Interviewer: The target is a bacterial protein containing DUF433: MQFEDYFYFFEDEIRLKGHRIWIDDVVNYYHQGYSPEQIASEFPGLKLEVLYATIAYYLHNQAQIDAYITQLKAWRERQYQTARTNSMMHRLRERVQRSP

The starting nanobody, numbered sequentially along its chain, is: QVQLVESGGGLVQAGGSLRLSCAVSGRTDSLKTFGWFRQAPGKEREFVAGILVKSGKTYVADSAKGRFTISRDNAKNSVYLQMDSLKPEDTALYYCAASDLSFSLMASNPALYAYWGQGTQVTVSS

The predicted pose of the binder on its target:
């Protein structure tokens, strides 16, 4: 069994197979100093085997996964700011184009 | 361990074509993304093109769009960059890179690639 067998890789997402949990969800707790067992308690229904495999995979690829998470956070922030700007521009356009 | 060896670089006149090859060897079964990057003297490393192993989907930087094509031959463990309509601005050291991670929109980030070749020089004369 390969580590990759525990994950679903789709576009820029790395999701734990069989769960609605992504690798960055797990790693963020790990960065906060949570033990594997403490992390497991945050995700009801997460099998301990899958959690330990996730942490092992992270530690094996730590530099790349840390870079991935940093880029993902930056990308999400850019998408959030773009959505706010477009929403503000949409509201402004509706006010200007409003018919009597 | 993964080894990447680029070849196919050289001197070419503007408007010409080159095909770069990247021979991939070692433990290759975990590799999910390949990319080509380039670096001109005094500049930062720049993304050129990337390819996802599973889907075959490709991504090309705006500067190379319509001129460069990335492809992969799994049977030969090789990744290629076909470069057409070459310009003097394409002069750079070209690197093949690989990652155990799958990514599309973030394929342009060199920090996401764990394995790098030594590079092959491409020089485009005017």
């Amino acid at each position: 069994m390969q580590f990759e067998d525990y994950f679903y890789f789709f576009e820029d997402e790395i999701r734990l197979k069989g769960h609605r949990i992504w690798i960055d969800d797990v790693v963020n707790y790990y960065h906060q100093g949570y033990s594997p067992e403490q992390i497991a308690s945050e995700f009801p229904g997460l099998k301990l085997e899958v959690l330990y495999a996730t942490i092992a995979y992270y530690l094996h690829n730590q530099a790349q996964i840390d870079a991935y998470i940093t880029q993902l956070k930056a990308w999400r922030e850019r998408q959030y700011q773009t959505a706010r700007t477009n929403s503000m521009m949409h509201r402004l356009r509706e006010r200007v184009q409003r018919s009597p | 361990q993964v080894q990447l060896v680029e070849s196919g670089g050289g001197l070419v006149q503007a408007g010409g074509s080159l095909r770069l090859s990247c021979a991939v060897s070692g433990r290759t079964d975990s590799l999910k993304t390949f990319g080509w990057f380039r670096q001109a003297p005094g500049k930062e490393r720049e993304f050129v093109a990337g390819i996802l192993v599973k889907s075959g989907k490709t991504y090309v930087a705006d500067s190379a769009k319509g001129r460069f094509t990335i492809s992969r031959d799994n049977a030969k463990n090789s990744v290629y960059l076909q470069m057409d309509s070459l310009k003097p601005e394409d002069t750079a050291l070209y690197y093949c890179a690989a990652s155990d991670l799958s990514f599309s929109l973030m394929a342009s980030n060199p920090a996401l690639y764990a394995y790098w070749g030594q590079g092959t020089q491409v020089t485009v004369s005017s």

Designer: All structures and binding outcomes here come from computation, and none is a measurement.

Interviewer: What do the binder edits K32R, S102V, L105R and M106R do?

Designer: They are predicted to be deleterious. One lies in CDR1 and the rest in CDR3. Neither the start nor this mutant docks convincingly, so contacts cannot explain it. The start remains the parent, the design on which new edits are made.

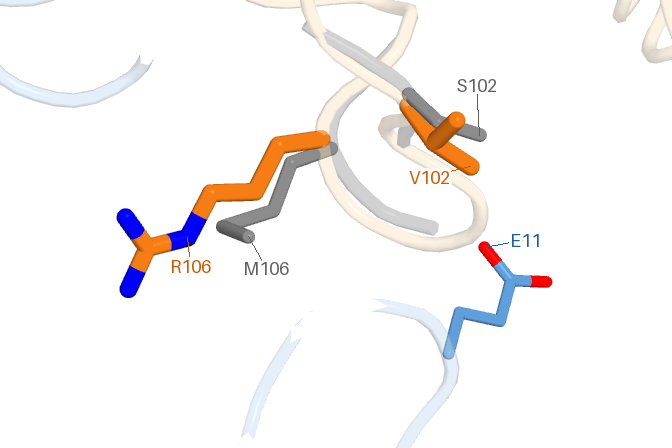
M106R and S102V near target Glu11, with the parent overlaid on the mutant's pose, old side chains gray, new ones orange and target residues blue. Throughout, dashed lines are the polar contacts of just the one model drawn; the discussion ignores those that don't recur across predictions.

Interviewer: What about S30H, M106F, L112N and Y113L?

Designer: Predicted binding is weaker. This CDR1 edit and three CDR3 edits again give no reliable binding mode to interpret, and none is kept.

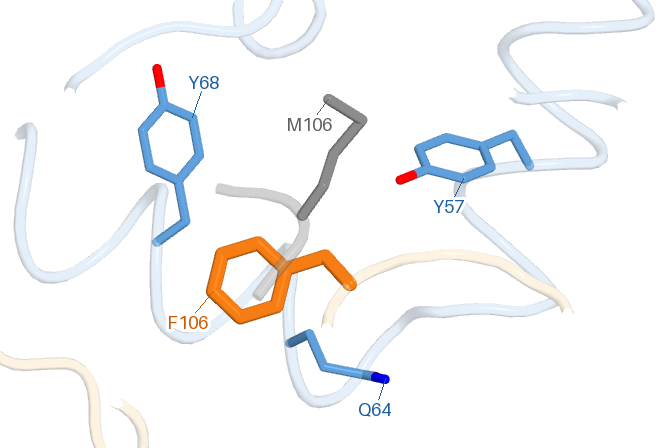
M106F with target Tyr57, Gln64 and Tyr68, the parent overlaid on the mutant's pose.

Interviewer: And F103L with L112I?

Designer: The pair is predicted to be damaging. Both CDR3 positions stay hydrophobic while changing shape, but the binder's placement is still too uncertain to suggest a reason.

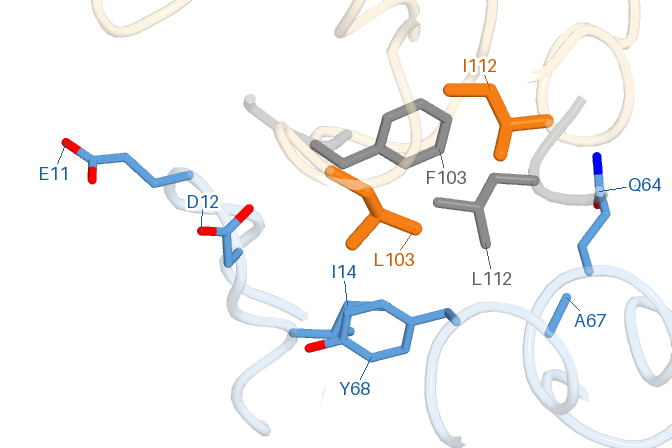
F103L and L112I with target Glu11, Asp12, Ile14, Gln64, Ala67 and Tyr68.

Interviewer: How do D100N and M106F fare?

Designer: They are predicted to be beneficial, and this mutant becomes the parent. A defined pose appears. In CDR3, Asn100 hydrogen-bonds to target Asn61, while Phe106 rests against the target's helical Tyr68, Gln71, Leu72 and Trp75. A flat, nonpolar ring plausibly suits that aromatic-rich patch. However, M106F also appears in an earlier, unfavorable mutant, so neither edit earns the credit alone.

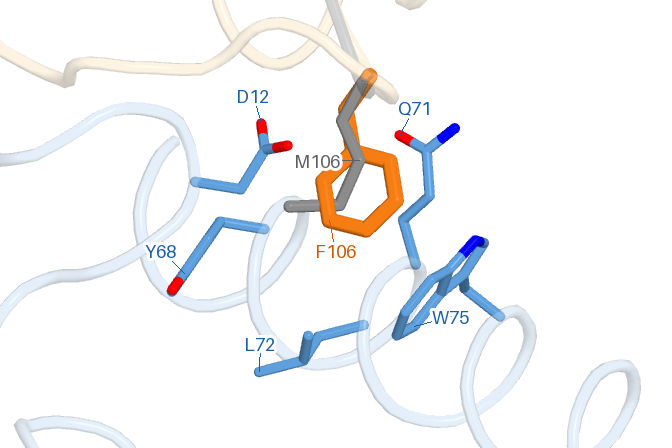
M106F with target Asp12, Tyr68, Gln71, Leu72 and Trp75.

Interviewer: What happens with K32R and S102D?

Designer: Predicted binding weakens, so the parent stays. Binder Arg32 leans on target Phe9, as the lysine does. Asp102 keeps the serine's hydrogen bond to the backbone of target Glu11 and adds packing with Phe9 and Phe10. Binder Leu101 loses touch with target Ile65, but the contacts don't clearly account for the decline.

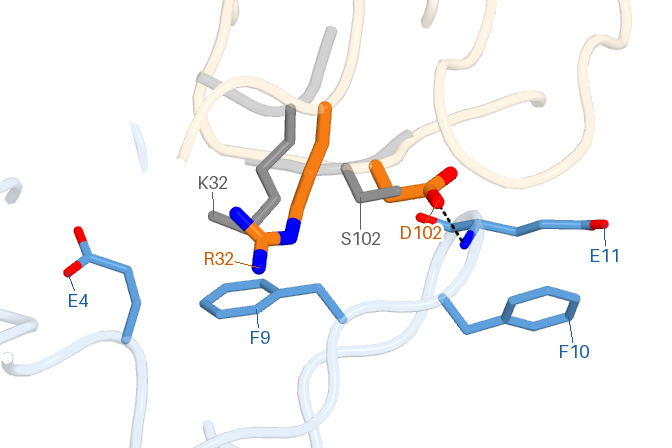
S102D and K32R with target Glu4, Phe9, Phe10 and Glu11.

Interviewer: And K32R and S102D together with F103L and L105K?

Designer: That set is predicted to be strongly advantageous, and all four edits carry forward. Binder Lys105 keeps the leucine's backbone hydrogen bond to target Asp12 and its packing on Trp75, and adds a salt bridge with Asp12. Lysine suits such a spot, with a greasy stem and a charged tip.

Binder Leu103 only grazes Asp12 and gives up the phenylalanine's backbone pairing with target Glu11, while Asp102 now pairs with the backbones of both. Binder Asn100 trades target Asn61 for Tyr57, and Arg27 reaches target Gln2. Comparison with the previous mutant points to F103L and L105K in this setting, without separating them.

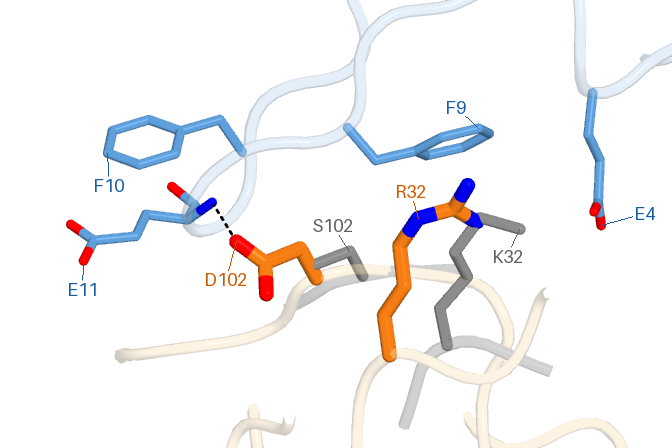
S102D and K32R with target Glu4, Phe9, Phe10 and Glu11.

Interviewer: What comes of S30Y, K54I, D102N and S104H?

Designer: Predicted binding is much weaker, and the pose becomes unreliable. In the parent, CDR2's Lys54 hydrogen-bonds to target Tyr8, while Asp102 and Ser104 grip the target's Glu11–Asp12 loop. Isoleucine cannot make that side-chain bond, and histidine may crowd the loop, though the edits aren't tested separately.

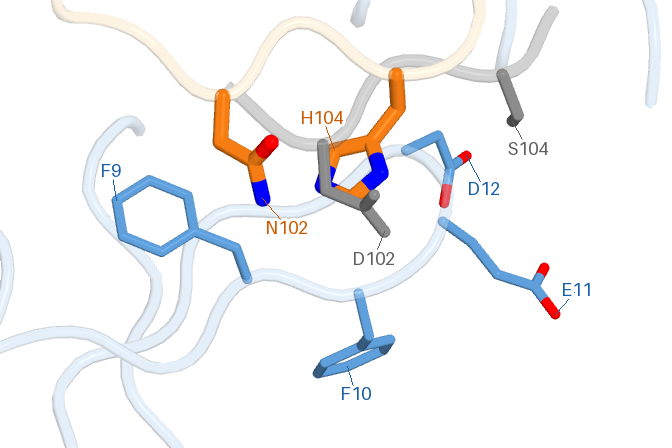
D102N and S104H with target Phe9, Phe10, Glu11 and Asp12.

Interviewer: How about L52G, S55N and S108Y?

Designer: They are predicted to be highly deleterious. The two CDR2 positions have no lasting target contact before or after. In CDR3, Tyr108 gains a hydrogen bond to target Gln71, but binder Asn100 exchanges its bonds to target Tyr57 and Gln64 for one to Asn61. That rearrangement may cost more than the new bond supplies.

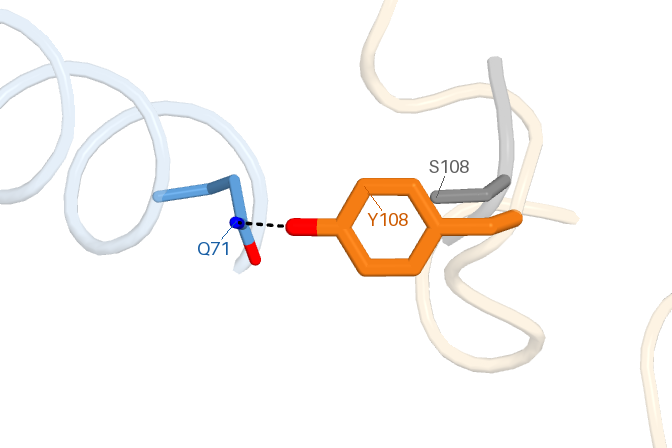
S108Y with target Gln71.

Interviewer: And S108Y with D29S?

Designer: This mutant is predicted to be neutral, so the parent is unchanged. Binder position 29 stays clear of the target. Tyr108 again bonds to target Gln71, while binder Asn109 stops packing there and Asn100 loses target Tyr57. Gains and losses may cancel, and the tyrosine is evidently not always costly.

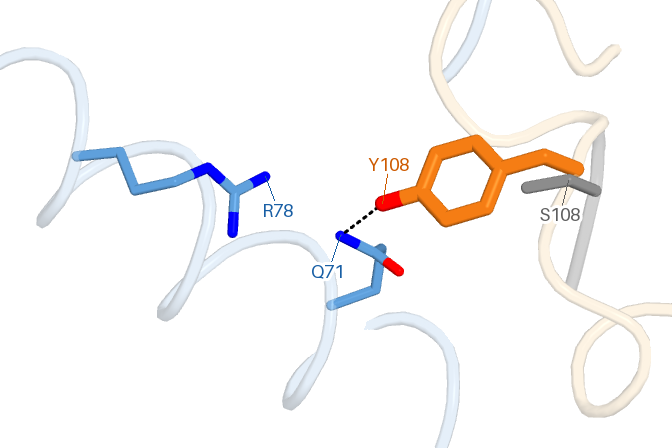
S108Y with target Gln71 and Arg78.

Interviewer: What do L101S and F106T do?

Designer: Predicted binding falls sharply, and the nanobody docks differently. In the parent, Leu101 nestles against target Phe9, Ile14 and Gln64, and Phe106 covers the patch around Trp75. Their replacements land elsewhere: Ser101 at target Trp22 and Asp25, and Thr106 at target Tyr29. Swapping two large hydrophobic groups for small polar ones probably removes the anchors for the original site.

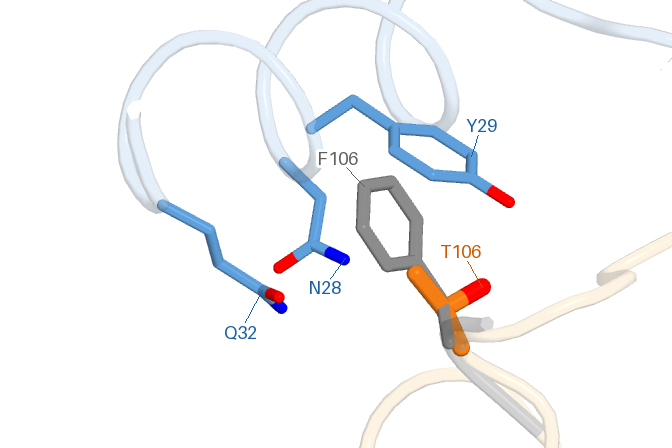
F106T with target Asn28, Tyr29 and Gln32, the parent overlaid on the mutant's pose.

Interviewer: What about S30T, R32S, K105L and F106M?

Designer: The combination is predicted to be very damaging. Binder Thr30 gains packing on target Glu4, but Ser32 no longer reaches target Phe9. Leu105 cannot form the salt bridge with target Asp12, and Met106 lacks the ring's contacts with target Tyr68 and Trp75, along with the backbone bond to Asp12. Any of these losses could contribute.

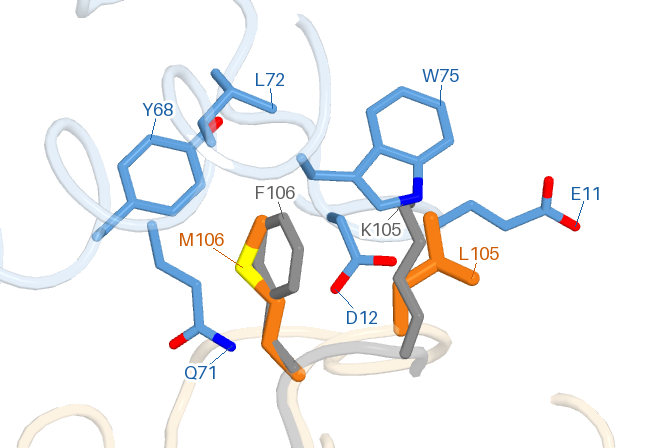
F106M and K105L with target Glu11, Asp12, Tyr68, Gln71, Leu72 and Trp75.

Interviewer: And R32M, N100A and D102R?

Designer: Predicted binding is weaker. Binder Met32 still touches target Phe9, but Ala100 cannot make the asparagine's hydrogen bonds to target Glu4, Tyr57 and Gln64. Arg102 keeps a bond to the backbone of target Glu11, yet loses Phe10 and the backbone pairing with the loop. A positive charge near acidic residues apparently isn't enough to compensate.

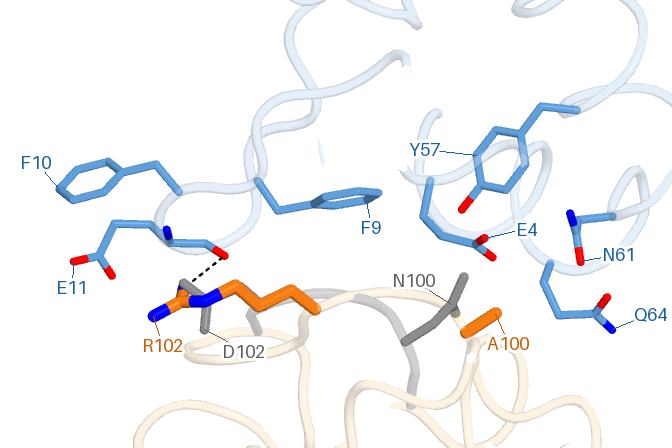
D102R and N100A with target Glu4, Phe9, Phe10, Glu11, Tyr57, Asn61 and Gln64.

Interviewer: How do L103F and F106W fare?

Designer: They are predicted to be strongly deleterious. Binder Trp106 touches the same target residues as the phenylalanine, and Phe103 packs more closely on target Asp12. Elsewhere, binder Asn100 loses its bonds to target Tyr57 and Gln64, and Ser104 stops packing on Glu11. The extra bulk may nudge CDR3 out of place.

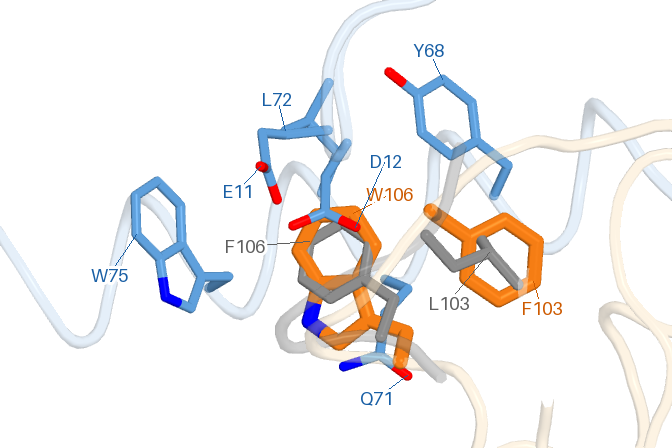
F106W and L103F with target Glu11, Asp12, Tyr68, Gln71, Leu72 and Trp75.

Interviewer: What happens with S99H, D102V, L103K and N109L?

Designer: Predicted binding is far weaker, with no dependable pose. Binder Ser99 and Leu103 only brush the target in the parent, whereas Asp102 holds its loop and Asn109 hydrogen-bonds to target Gln71. Making those two polar residues hydrophobic is a plausible cause, though unproven.

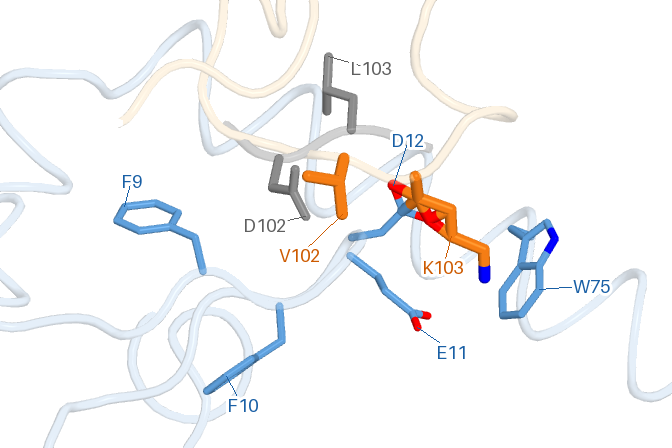
D102V and L103K with target Phe9, Phe10, Glu11, Asp12 and Trp75.

Interviewer: And S30N, S99Q and F106K?

Designer: These are predicted to be severely damaging, and the docking is uncertain. The two binder serines make only glancing contacts in the parent, so suspicion falls on Lys106, which puts a charge where a ring meets target Tyr68, Leu72 and Trp75.

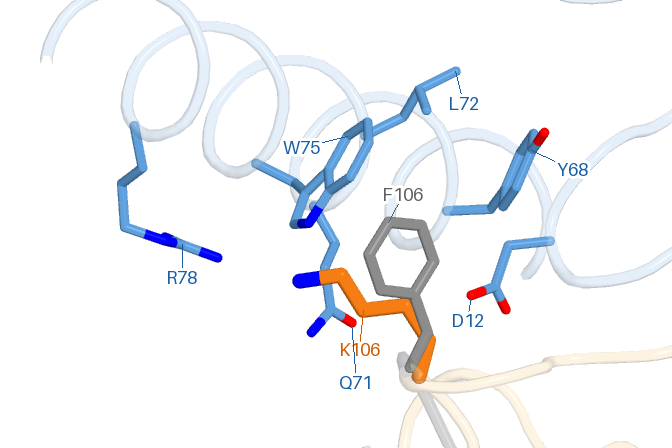
F106K with target Asp12, Tyr68, Gln71, Leu72, Trp75 and Arg78, the mutant overlaid on the parent's pose.

Interviewer: What comes of L52G, S55N and A107I?

Designer: They are predicted to be beneficial, making this the new parent. The contacts say little about why: binder Asn55 just skims target Glu11, and positions 52 and 107 make no steady contact before or after. An effect on loop shape is possible. The same CDR2 edits fare badly alongside S108Y, so their effect may depend on their partners.

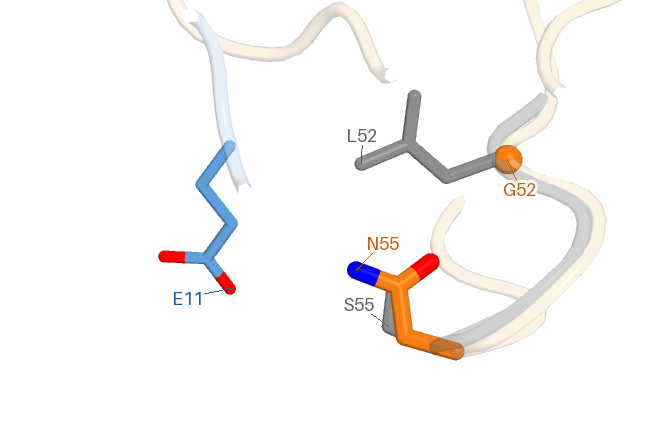
S55N and L52G with target Glu11.

Interviewer: How about L101I, S104N and F106Y?

Designer: Predicted binding drops steeply, and no clear pose survives. The edits look conservative, but each alters a CDR3 contact. Isoleucine branches differently against target Phe9 and Ile14, asparagine outgrows the serine bonded to target Asp12, and tyrosine adds a hydroxyl at the Trp75 patch. The fit may be too snug for one or more of them.

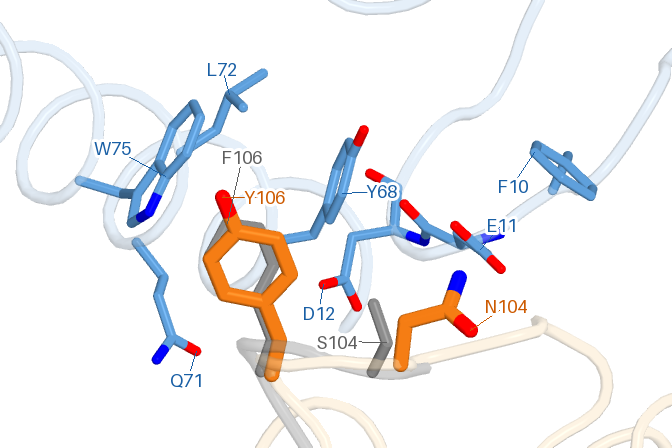
F106Y and S104N with target Phe10, Glu11, Asp12, Tyr68, Gln71, Leu72 and Trp75.

Interviewer: And R27N, K105F and L112A?

Designer: They are predicted to be highly deleterious, again without a trustworthy pose. In the parent, Arg27 hydrogen-bonds to target Gln2, Lys105 pairs with target Asp12, and Leu112 lies against target Ala67 and Tyr68. The edits shorten the first, remove the second's charge and trim the third, probably undermining several supports at once.

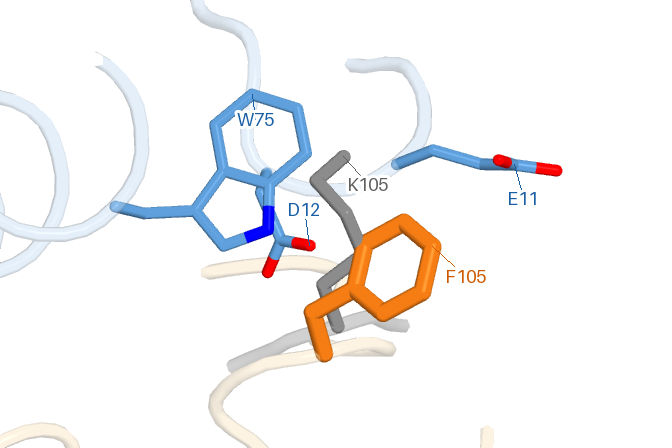
K105F with target Glu11, Asp12 and Trp75.

Interviewer: Which design comes out best overall?

Designer: The one carrying K32R, L52G, S55N, D100N, S102D, F103L, L105K, M106F and A107I. Its predicted binding is far stronger than the start's, and its interface is modelled with confidence.

Its sequence is: QVQLVESGGGLVQAGGSLRLSCAVSGRTDSLRTFGWFRQAPGKEREFVAGIGVKNGKTYVADSAKGRFTISRDNAKNSVYLQMDSLKPEDTALYYCAASNLDLSKFISNPALYAYWGQGTQVTVSS

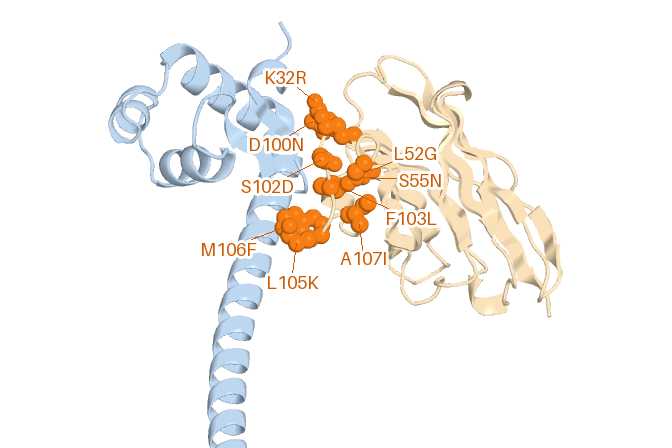
The whole final complex, with the target pale blue, the binder pale orange and side chains that differ from the start as orange spheres.

Interviewer: What does this target want from a binder?

Designer: The predictions favor a CDR3 with hydrophobic anchors around a polar grip. The anchors are Leu101 against target Phe9 and Ile14, Phe106 against target Tyr68, Leu72 and Trp75, and Leu112 against target Ala67 and Tyr68. The grip on the target's Glu11–Asp12 loop comes from Asp102's backbone pairing, a small hydrogen-bonding Ser104 and a positive Lys105.

The binder's amides, Asn100 and Asn109, suit target Tyr57 and Gln64, and target Gln71, respectively. In CDR1, long side chains at 27 and 32 reach target Gln2 and Phe9.

The predictions disfavor mutants that shrink the anchors, remove the charge at 105, strip those polar groups, or replace Phe106, even with another aromatic. Since the edits come in groups, these preferences are inferences, and an added contact alone does not promise stronger predicted binding.